The binder covers a patch of KBB85_02635, a UPF0235 protein from the Patescibacteria group, where the end of one helix and its following loop lie beside the C-terminal helix and a strand. The patch combines hydrophobic side chains with exposed backbone groups. All structures and binding effects described here are computed predictions, and none is measured.

Target sequence: MYHLSVVVVPNASKTEIVGWQEGALKIRLAAPPVDGKANEELCHFLAKTLGIAPSLVEIEKGMAGKKKRVSLPMSEEDVKNGLGV

Starting nanobody (VHH): QVQLQESGGGLVQTGGSLRLSCKASGRTFDIFFMAWSRQAPGKQREFVASIIWSSGSTYYSGSVKGRFTVSRDNAKETVYLQMNDLKPEDSAVYYCAAKEKLSGPNSGPPYYYWGRGTQVTVSS

Predicted structure:
């Protein structure tokens, strides 16, 4: 189990990884910051990029805020390799 | 630029077994994972299992965990899905998929490559 700290930037034109910022991975999301839509886009993006079921992507703390902690049933090496970071 | 060809589907009785194969060809160097998905009539395509190309790590949907095993043969560039204890609800067209690594920061979702699918029918 790997725990990934993420800072999300919603309302982007496309979903993409920006890079590391203060120990968290900054990700632009093509989704509004409302009604969990940003969280849905984040989960969808990670699941598709990493090759796991969306239900295996769990978002902890800060579900409504910009800072997210994501739990992934993958090694740190596999996650970073798949995300290109 | 990656082509995927599934094989091994067929008709099997409840409790039986089948082994699916998916051969990758073309520019396969940058593949990150290969995966199996399935689609039954009237339902959405759903994730079944995946294998990370470099590490060999495997991941399963809850509905197949413990019954299905995904594996690979690096030399043949082939991924397998061993399906045991098959149930009628496993009946579907099974699709192979492959995805390349992200190339770095500011990369969006890369393209998936899909095979044509192979039918699995589990009779009661």
């Amino acid at each position: 189990m790997y725990h990934l700290s993420v800072v999300v930037v919603p309302n982007a034109s496309k979903t993409e990884i920006v890079g590391w910022q203060e120990g968290a991975l900054k990700i632009r999301l093509a989704a509004p910051p409302v009604d969990g839509k940003a969280n849905e886009e984040l989960c969808h993006f990670l699941a598709k990029t990493l090759g796991i079921a969306p239900s295996l992507v769990e978002i902890e703390k800060g579900m409504a805020g910009k800072k997210k902690r994501v739990s992934l049933p993958m090694s740190e090496e596999d996650v970073k390799n798949g995300l290109g970071v | 630029q990656v082509q995927l060809q599934e094989s091994g589907g067929g008709l099997v009785q409840t409790g039986g077994s089948l082994r699916l194969s998916c051969k990758a060809s073309g520019r396969t160097f940058d593949i990150f994972f290969m995966a199996w998905s399935r689609q039954a009539p009237g339902k959405q395509r759903e994730f079944v299992a995946s294998i990370i190309w470099s590490s060999g790590s495997t991941y399963y949907s809850g509905s197949v965990k413990g019954r299905f095993t995904v594996s690979r043969d690096n030399a043949k560039e082939t991924v397998y899905l061993q399906m045991n204890d098959l149930k009628p609800e496993d009946s579907a067209v099974y699709y192979c998929a492959a995805k390349e690594k992200l190339s770095g920061p500011n990369s969006g979702p890369p393209y998936y490559y899909w095979g044509r699918g192979t039918q699995v029918t589990v009779s009661s």

Numbering runs sequentially along each chain, without an antibody scheme. Each round makes replacements in the baseline, the best binder so far, and is judged against it.

## Round 1

K99R/L102S/P105I/G108D alters CDR3. K99 rests against target K48 and T49, L102 against T49 and L83; P105 grazes the target, and G108 has no steady contact. Predicted affinity increases, and this becomes the baseline. R99 hydrogen-bonds to the backbone of target T49 and G82, S102 to that of L83, and I105 covers V18, G19 and V85. D108 stays unengaged. The added bonds and hydrophobic contact may both help.

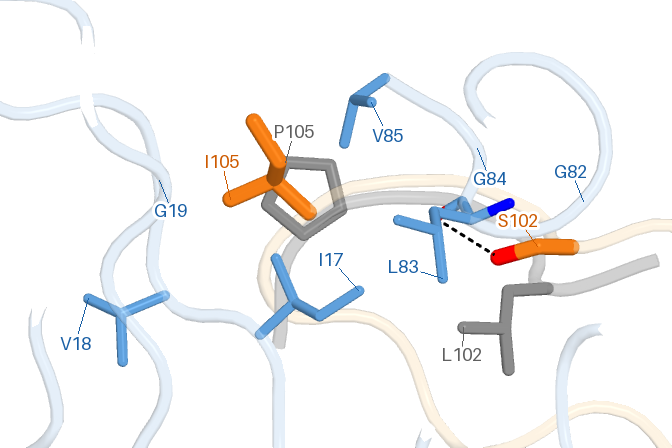
L102S/P105I near target V18, G19, L83 and V85, with old side chains gray, new ones orange and the target blue. The close-ups each come from a single predicted structure, whose polar contacts are dashed; the description keeps to bonds found in a majority of the models.

## Round 2

F32T/F33Y/Y59V/I105W changes both CDR1 rings on target L50, the CDR2 tyrosine on target I52 and M74, and the isoleucine over V18, G19 and V85. The set is predicted to destabilize the complex greatly. No reliable pose emerges, so lost aromatic packing is only a possible cause.

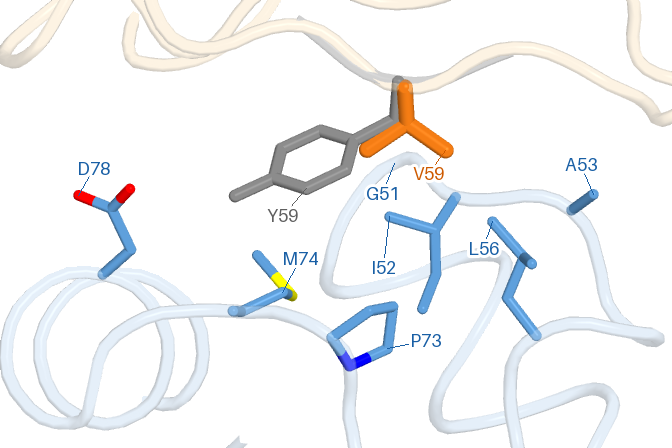
Y59V, overlaid on the baseline pose, near target I52 and M74.

## Round 3

F32L/F33Q/I105V/Y112R replaces the same CDR1 rings and I105, plus Y112, which lies against target K48 and bonds to its backbone. Predicted affinity decreases sharply. The binder cannot be placed with confidence, perhaps because several aromatic contacts go at once.

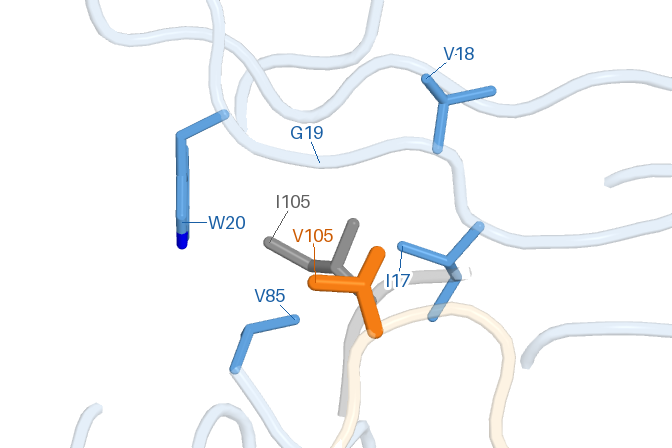
I105V beside target V18, G19 and V85.

## Round 4

In F33Q/I52K, the outgoing phenylalanine touches target L50 and G51, and binder I52 touches target D78. A large decrease in predicted affinity follows, with no dependable pose. Lysine could in principle pair with D78, but making both hydrophobic side chains polar probably costs more.

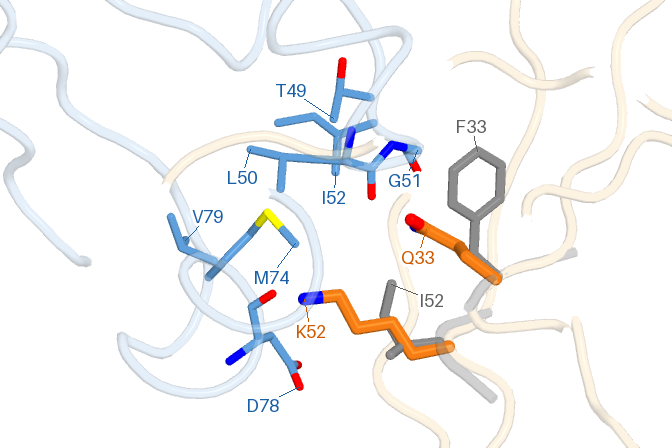
F33Q/I52K, overlaid on the baseline pose, near target L50, G51 and D78.

## Round 5

S57K replaces a CDR2 serine that hydrogen-bonds to target D78. It is predicted to stabilize the complex and is carried forward. K57 only brushes target P73 and D78, while binder Y59 gains packing against L56 and P73. Binder S102 and N106 lose their bonds to the backbone of target L83 and I17. Better seating of Y59, or attraction between lysine and the acidic D78, may outweigh those losses.

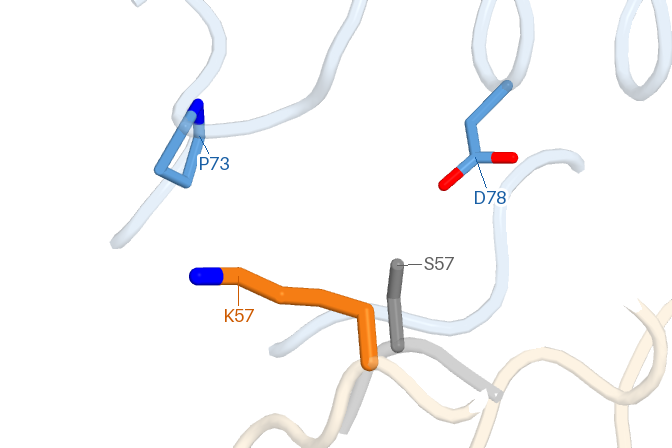
S57K beside target P73 and D78.

## Round 6

Y59H changes the ring that spans target I52, L56, P73 and M74 and bonds to the P73 backbone. Predicted affinity decreases steeply. H59 keeps that bond but packs only against target I52. Binder I105 loses target V85, although S102 and N106 regain their bonds to the target backbone. The smaller, more polar ring probably covers this hydrophobic patch too poorly.

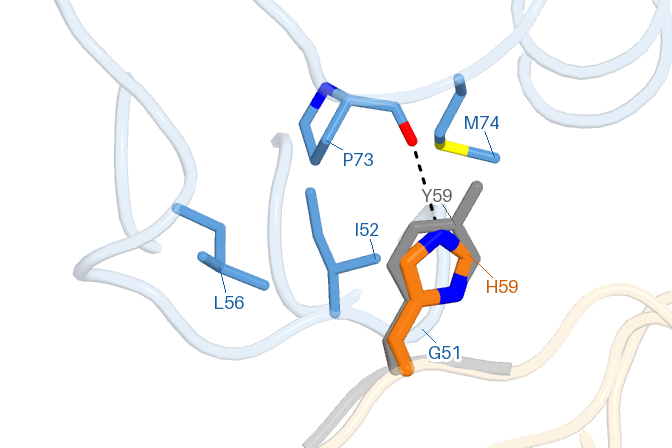
Y59H among target I52, L56, P73 and M74.

## Round 7

I105V shortens the side chain lying over target V18, G19 and V85. Predicted affinity is about unchanged, and the baseline keeps isoleucine. Valine retains only G19, suggesting that the other contacts add little here.

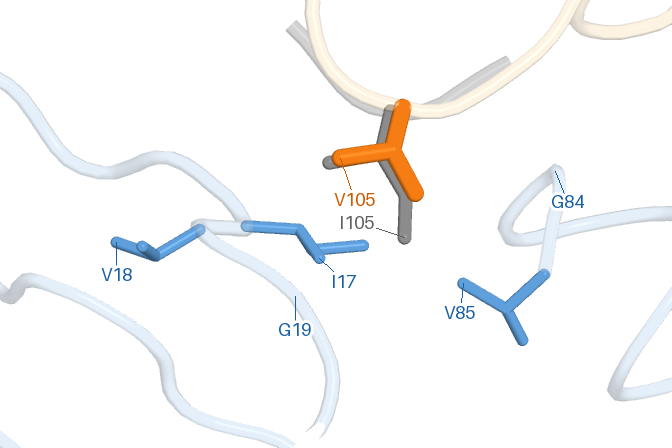
I105V near target V18, G19 and V85.

## Round 8

F33T exchanges the ring on target L50 and G51 for a small polar group. This single replacement is predicted to destabilize the complex severely, and no trustworthy pose remains. Because glycine has no side chain, a broad ring can lie close against it, a fit that threonine probably cannot reproduce.

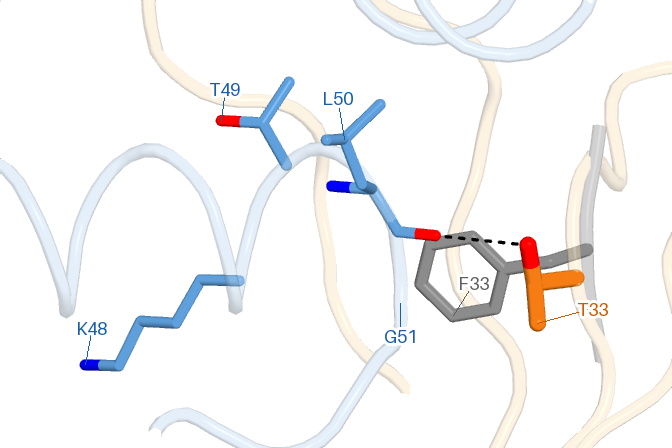
F33T beside target L50 and G51.

## Round 9

Y59L/R99Y/I105D/Y112K replaces the tyrosine around target P73, the arginine bonded to T49 and G82, the isoleucine over G19 and the tyrosine on K48. Predicted affinity decreases greatly, and the binding geometry is uncertain. Losing the arginine's bonds and putting charges at packing positions are both plausible causes.

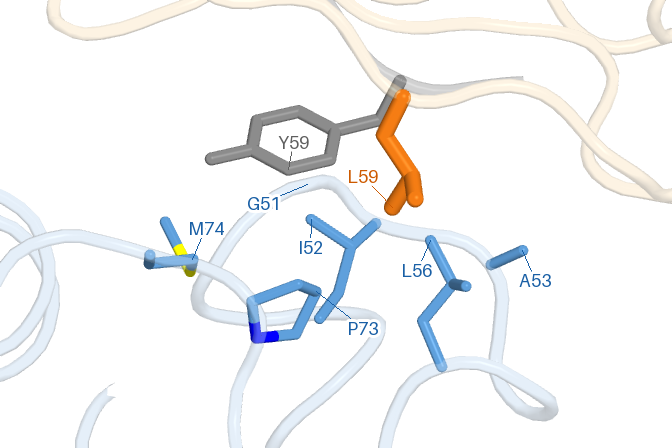
Y59L, overlaid on the baseline pose, near target I52, L56 and P73.

## Round 10

S102F/Y111P changes a serine that skims target N81 through G84 and a tyrosine with no steady contact. The pair is predicted to destabilize the complex. F102 meets target F45, T49 and L83 and forms a backbone bond with G82, and other contacts appear, but binder R99 loses its bonds to T49 and G82. Either proline's rigidity or the new ring's bulk may shift CDR3.

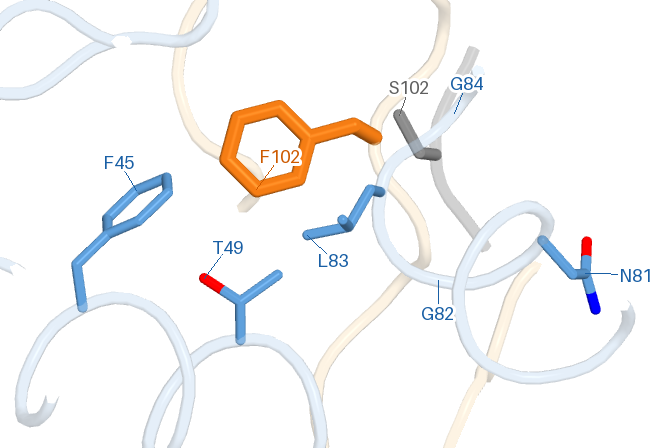
S102F near target F45, T49 and L83.

## Round 11

S50L/S55Y/R99L/N106M replaces polar residues: S50 bonds to the backbone of target G51, S55 to D78, and R99 to T49 and G82, while N106 grazes V18. Strong destabilization is predicted, without a reliable pose. Leucine side chains cannot hydrogen-bond, which may explain part of the loss.

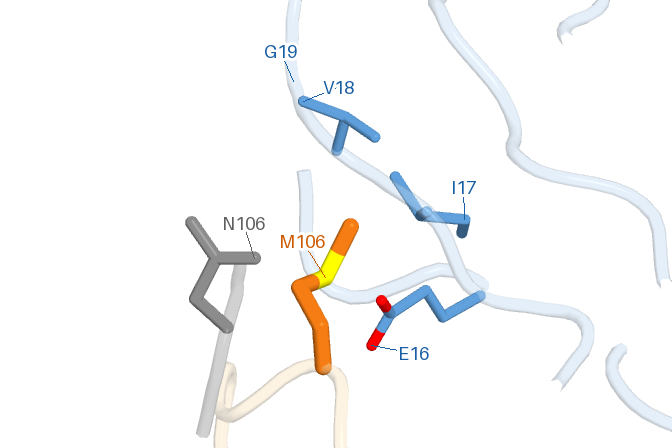
N106M near target I17 and V18.

## Round 12

S54T/Y59K/R99A/N106T alters light contacts with target D78 and V18, along with the tyrosine around P73 and the arginine bridging T49 and G82. Predicted affinity decreases by a wide margin. The pose is unresolved; removing binder Y59 and R99 seems likelier to matter than either threonine.

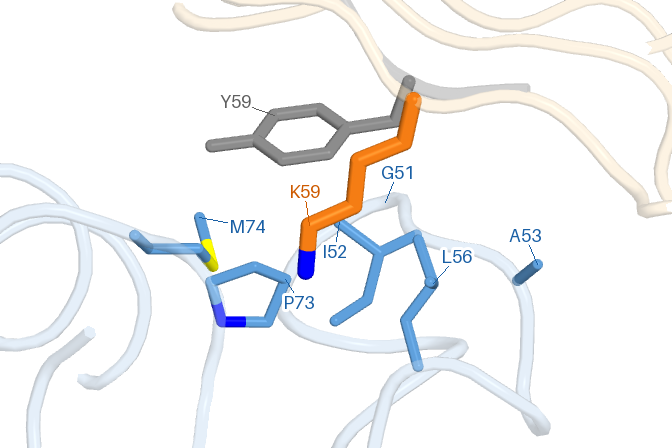
Y59K, overlaid on the baseline pose, near target I52, P73 and M74.

## Round 13

W53S/S102F replaces a CDR2 tryptophan with no steady contact and the serine skimming target N81 through G84. Predicted affinity increases, and both replacements join the baseline. F102 lies against target T49 and L83, binder G104 and N106 gain backbone bonds with G84 and I17, and R99 keeps its bonds. S53 makes no lasting contact. The ring plausibly helps, which would implicate Y111P in round 10, but S102F is never tested alone.

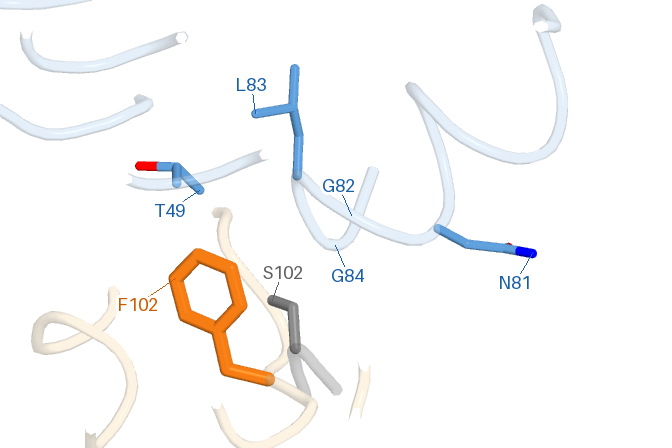
S102F beside target T49 and L83.

## Round 14

F32V/I52L changes the ring on target L50, N81 and G82 and an isoleucine that lightly touches L50, M74 and D78. Predicted affinity holds roughly level, so the baseline stands. V32 only brushes N81 and G82, while binder L52 settles against D78. Either the ring is dispensable or leucine compensates for it.

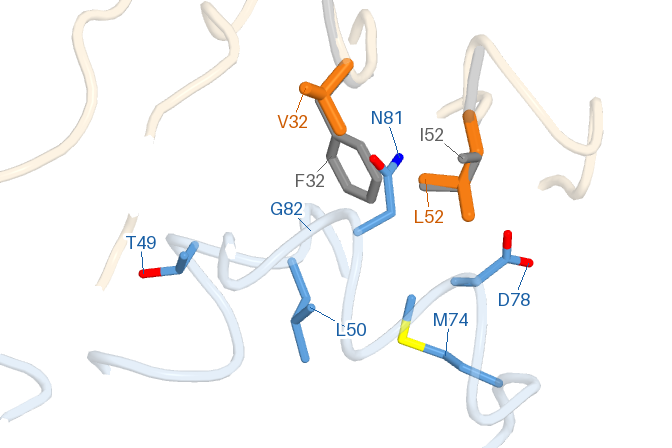
F32V/I52L near target L50, D78, N81 and G82.

## Round 15

F32M/S54H/G104I/Y112A replaces that same ring, a serine grazing target D78, the glycine bonded to G84 and the tyrosine on K48. The combination is predicted to destabilize the complex markedly. H54 bonds to target E77, but M32 keeps only G82, and I104 and A112 have no steady contact. Binder Y59 also loses target L56 and P73. These scattered losses probably outweigh the gains.

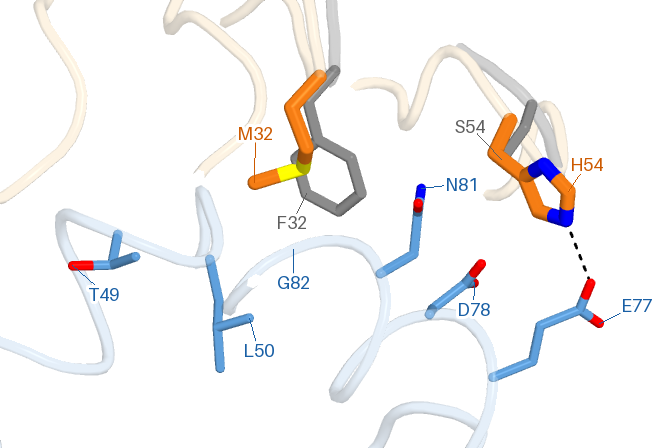
F32M/S54H near target L50, E77, D78 and G82.

## Round 16

F32L/F33H/S103P/N106L changes both rings on target L50, a serine grazing G84 and the asparagine whose backbone pairs with I17. There is a large decrease in predicted affinity, and no convincing pose. Losing F33 fits the result of round 8, though proline could also distort CDR3.

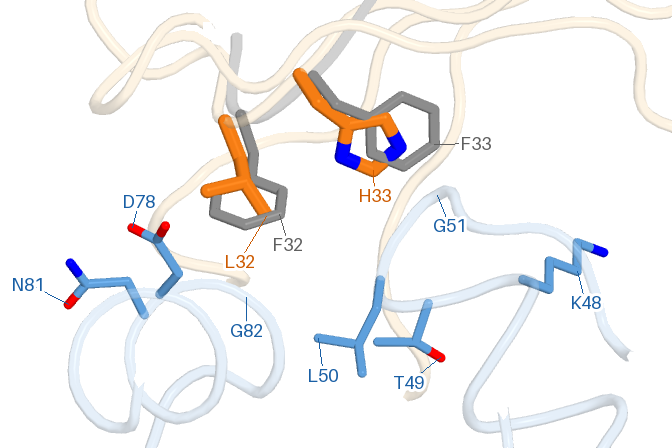
F32L/F33H near target L50, G51, N81 and G82.

## Round 17

I105L moves the branch point of a side chain that now touches target G19 and V85. Predicted affinity decreases, and isoleucine stays. Leucine keeps V85 but loses G19. Since valine keeps G19 at no clear predicted cost in an earlier baseline, branching close to the backbone may suit this spot.

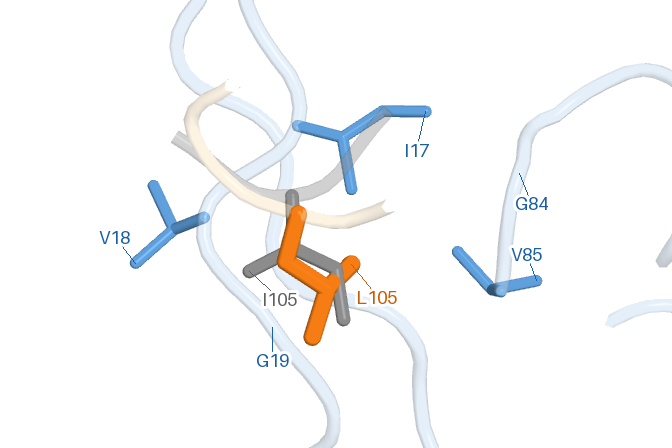
I105L beside target G19 and V85.

## Resulting design

The best design comes from round 13 and carries W53S/S57K/K99R/L102F/P105I/G108D. Its modelled interface is confident, and its predicted affinity is far above that of the start.

Final sequence: QVQLQESGGGLVQTGGSLRLSCKASGRTFDIFFMAWSRQAPGKQREFVASIISSSGKTYYSGSVKGRFTVSRDNAKETVYLQMNDLKPEDSAVYYCAAREKFSGINSDPPYYYWGRGTQVTVSS

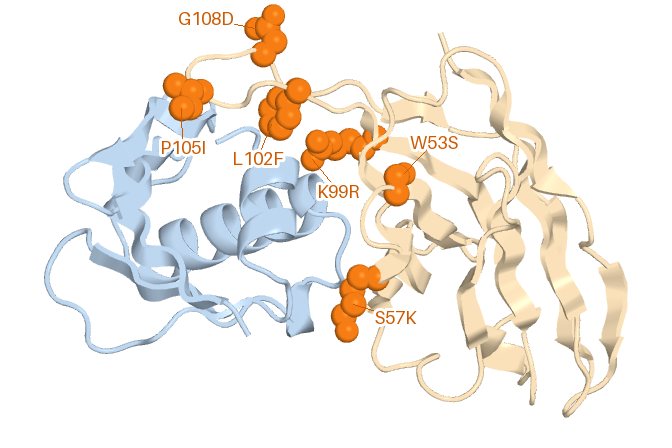
The final complex, with the target pale blue, the binder pale orange and side chains that differ from the start as orange spheres.

The predictions favor large aromatic side chains at two binder positions: F33 over target L50 and G51, and Y59 across target I52, L56, P73 and M74. Single replacements support both, as well as lysine over serine at 57 and isoleucine or valine at 105.

They also favor hydrogen bonds to exposed target backbone, with R99 bridging T49 and G82, and a hydrophobic F102 against T49 and L83, although this evidence comes from combined replacements. Binder S50, G104, N106 and Y112 bond to target backbone too, and S55 bonds to D78. Framework F47 covers target G51 through A53 but is never varied.

The predictions argue against smaller or more polar side chains at 33 and 59, leucine at 105, and combinations that remove R99 or Y112 or add proline to CDR3. A new contact elsewhere is not expected to help if it displaces Y59 or R99.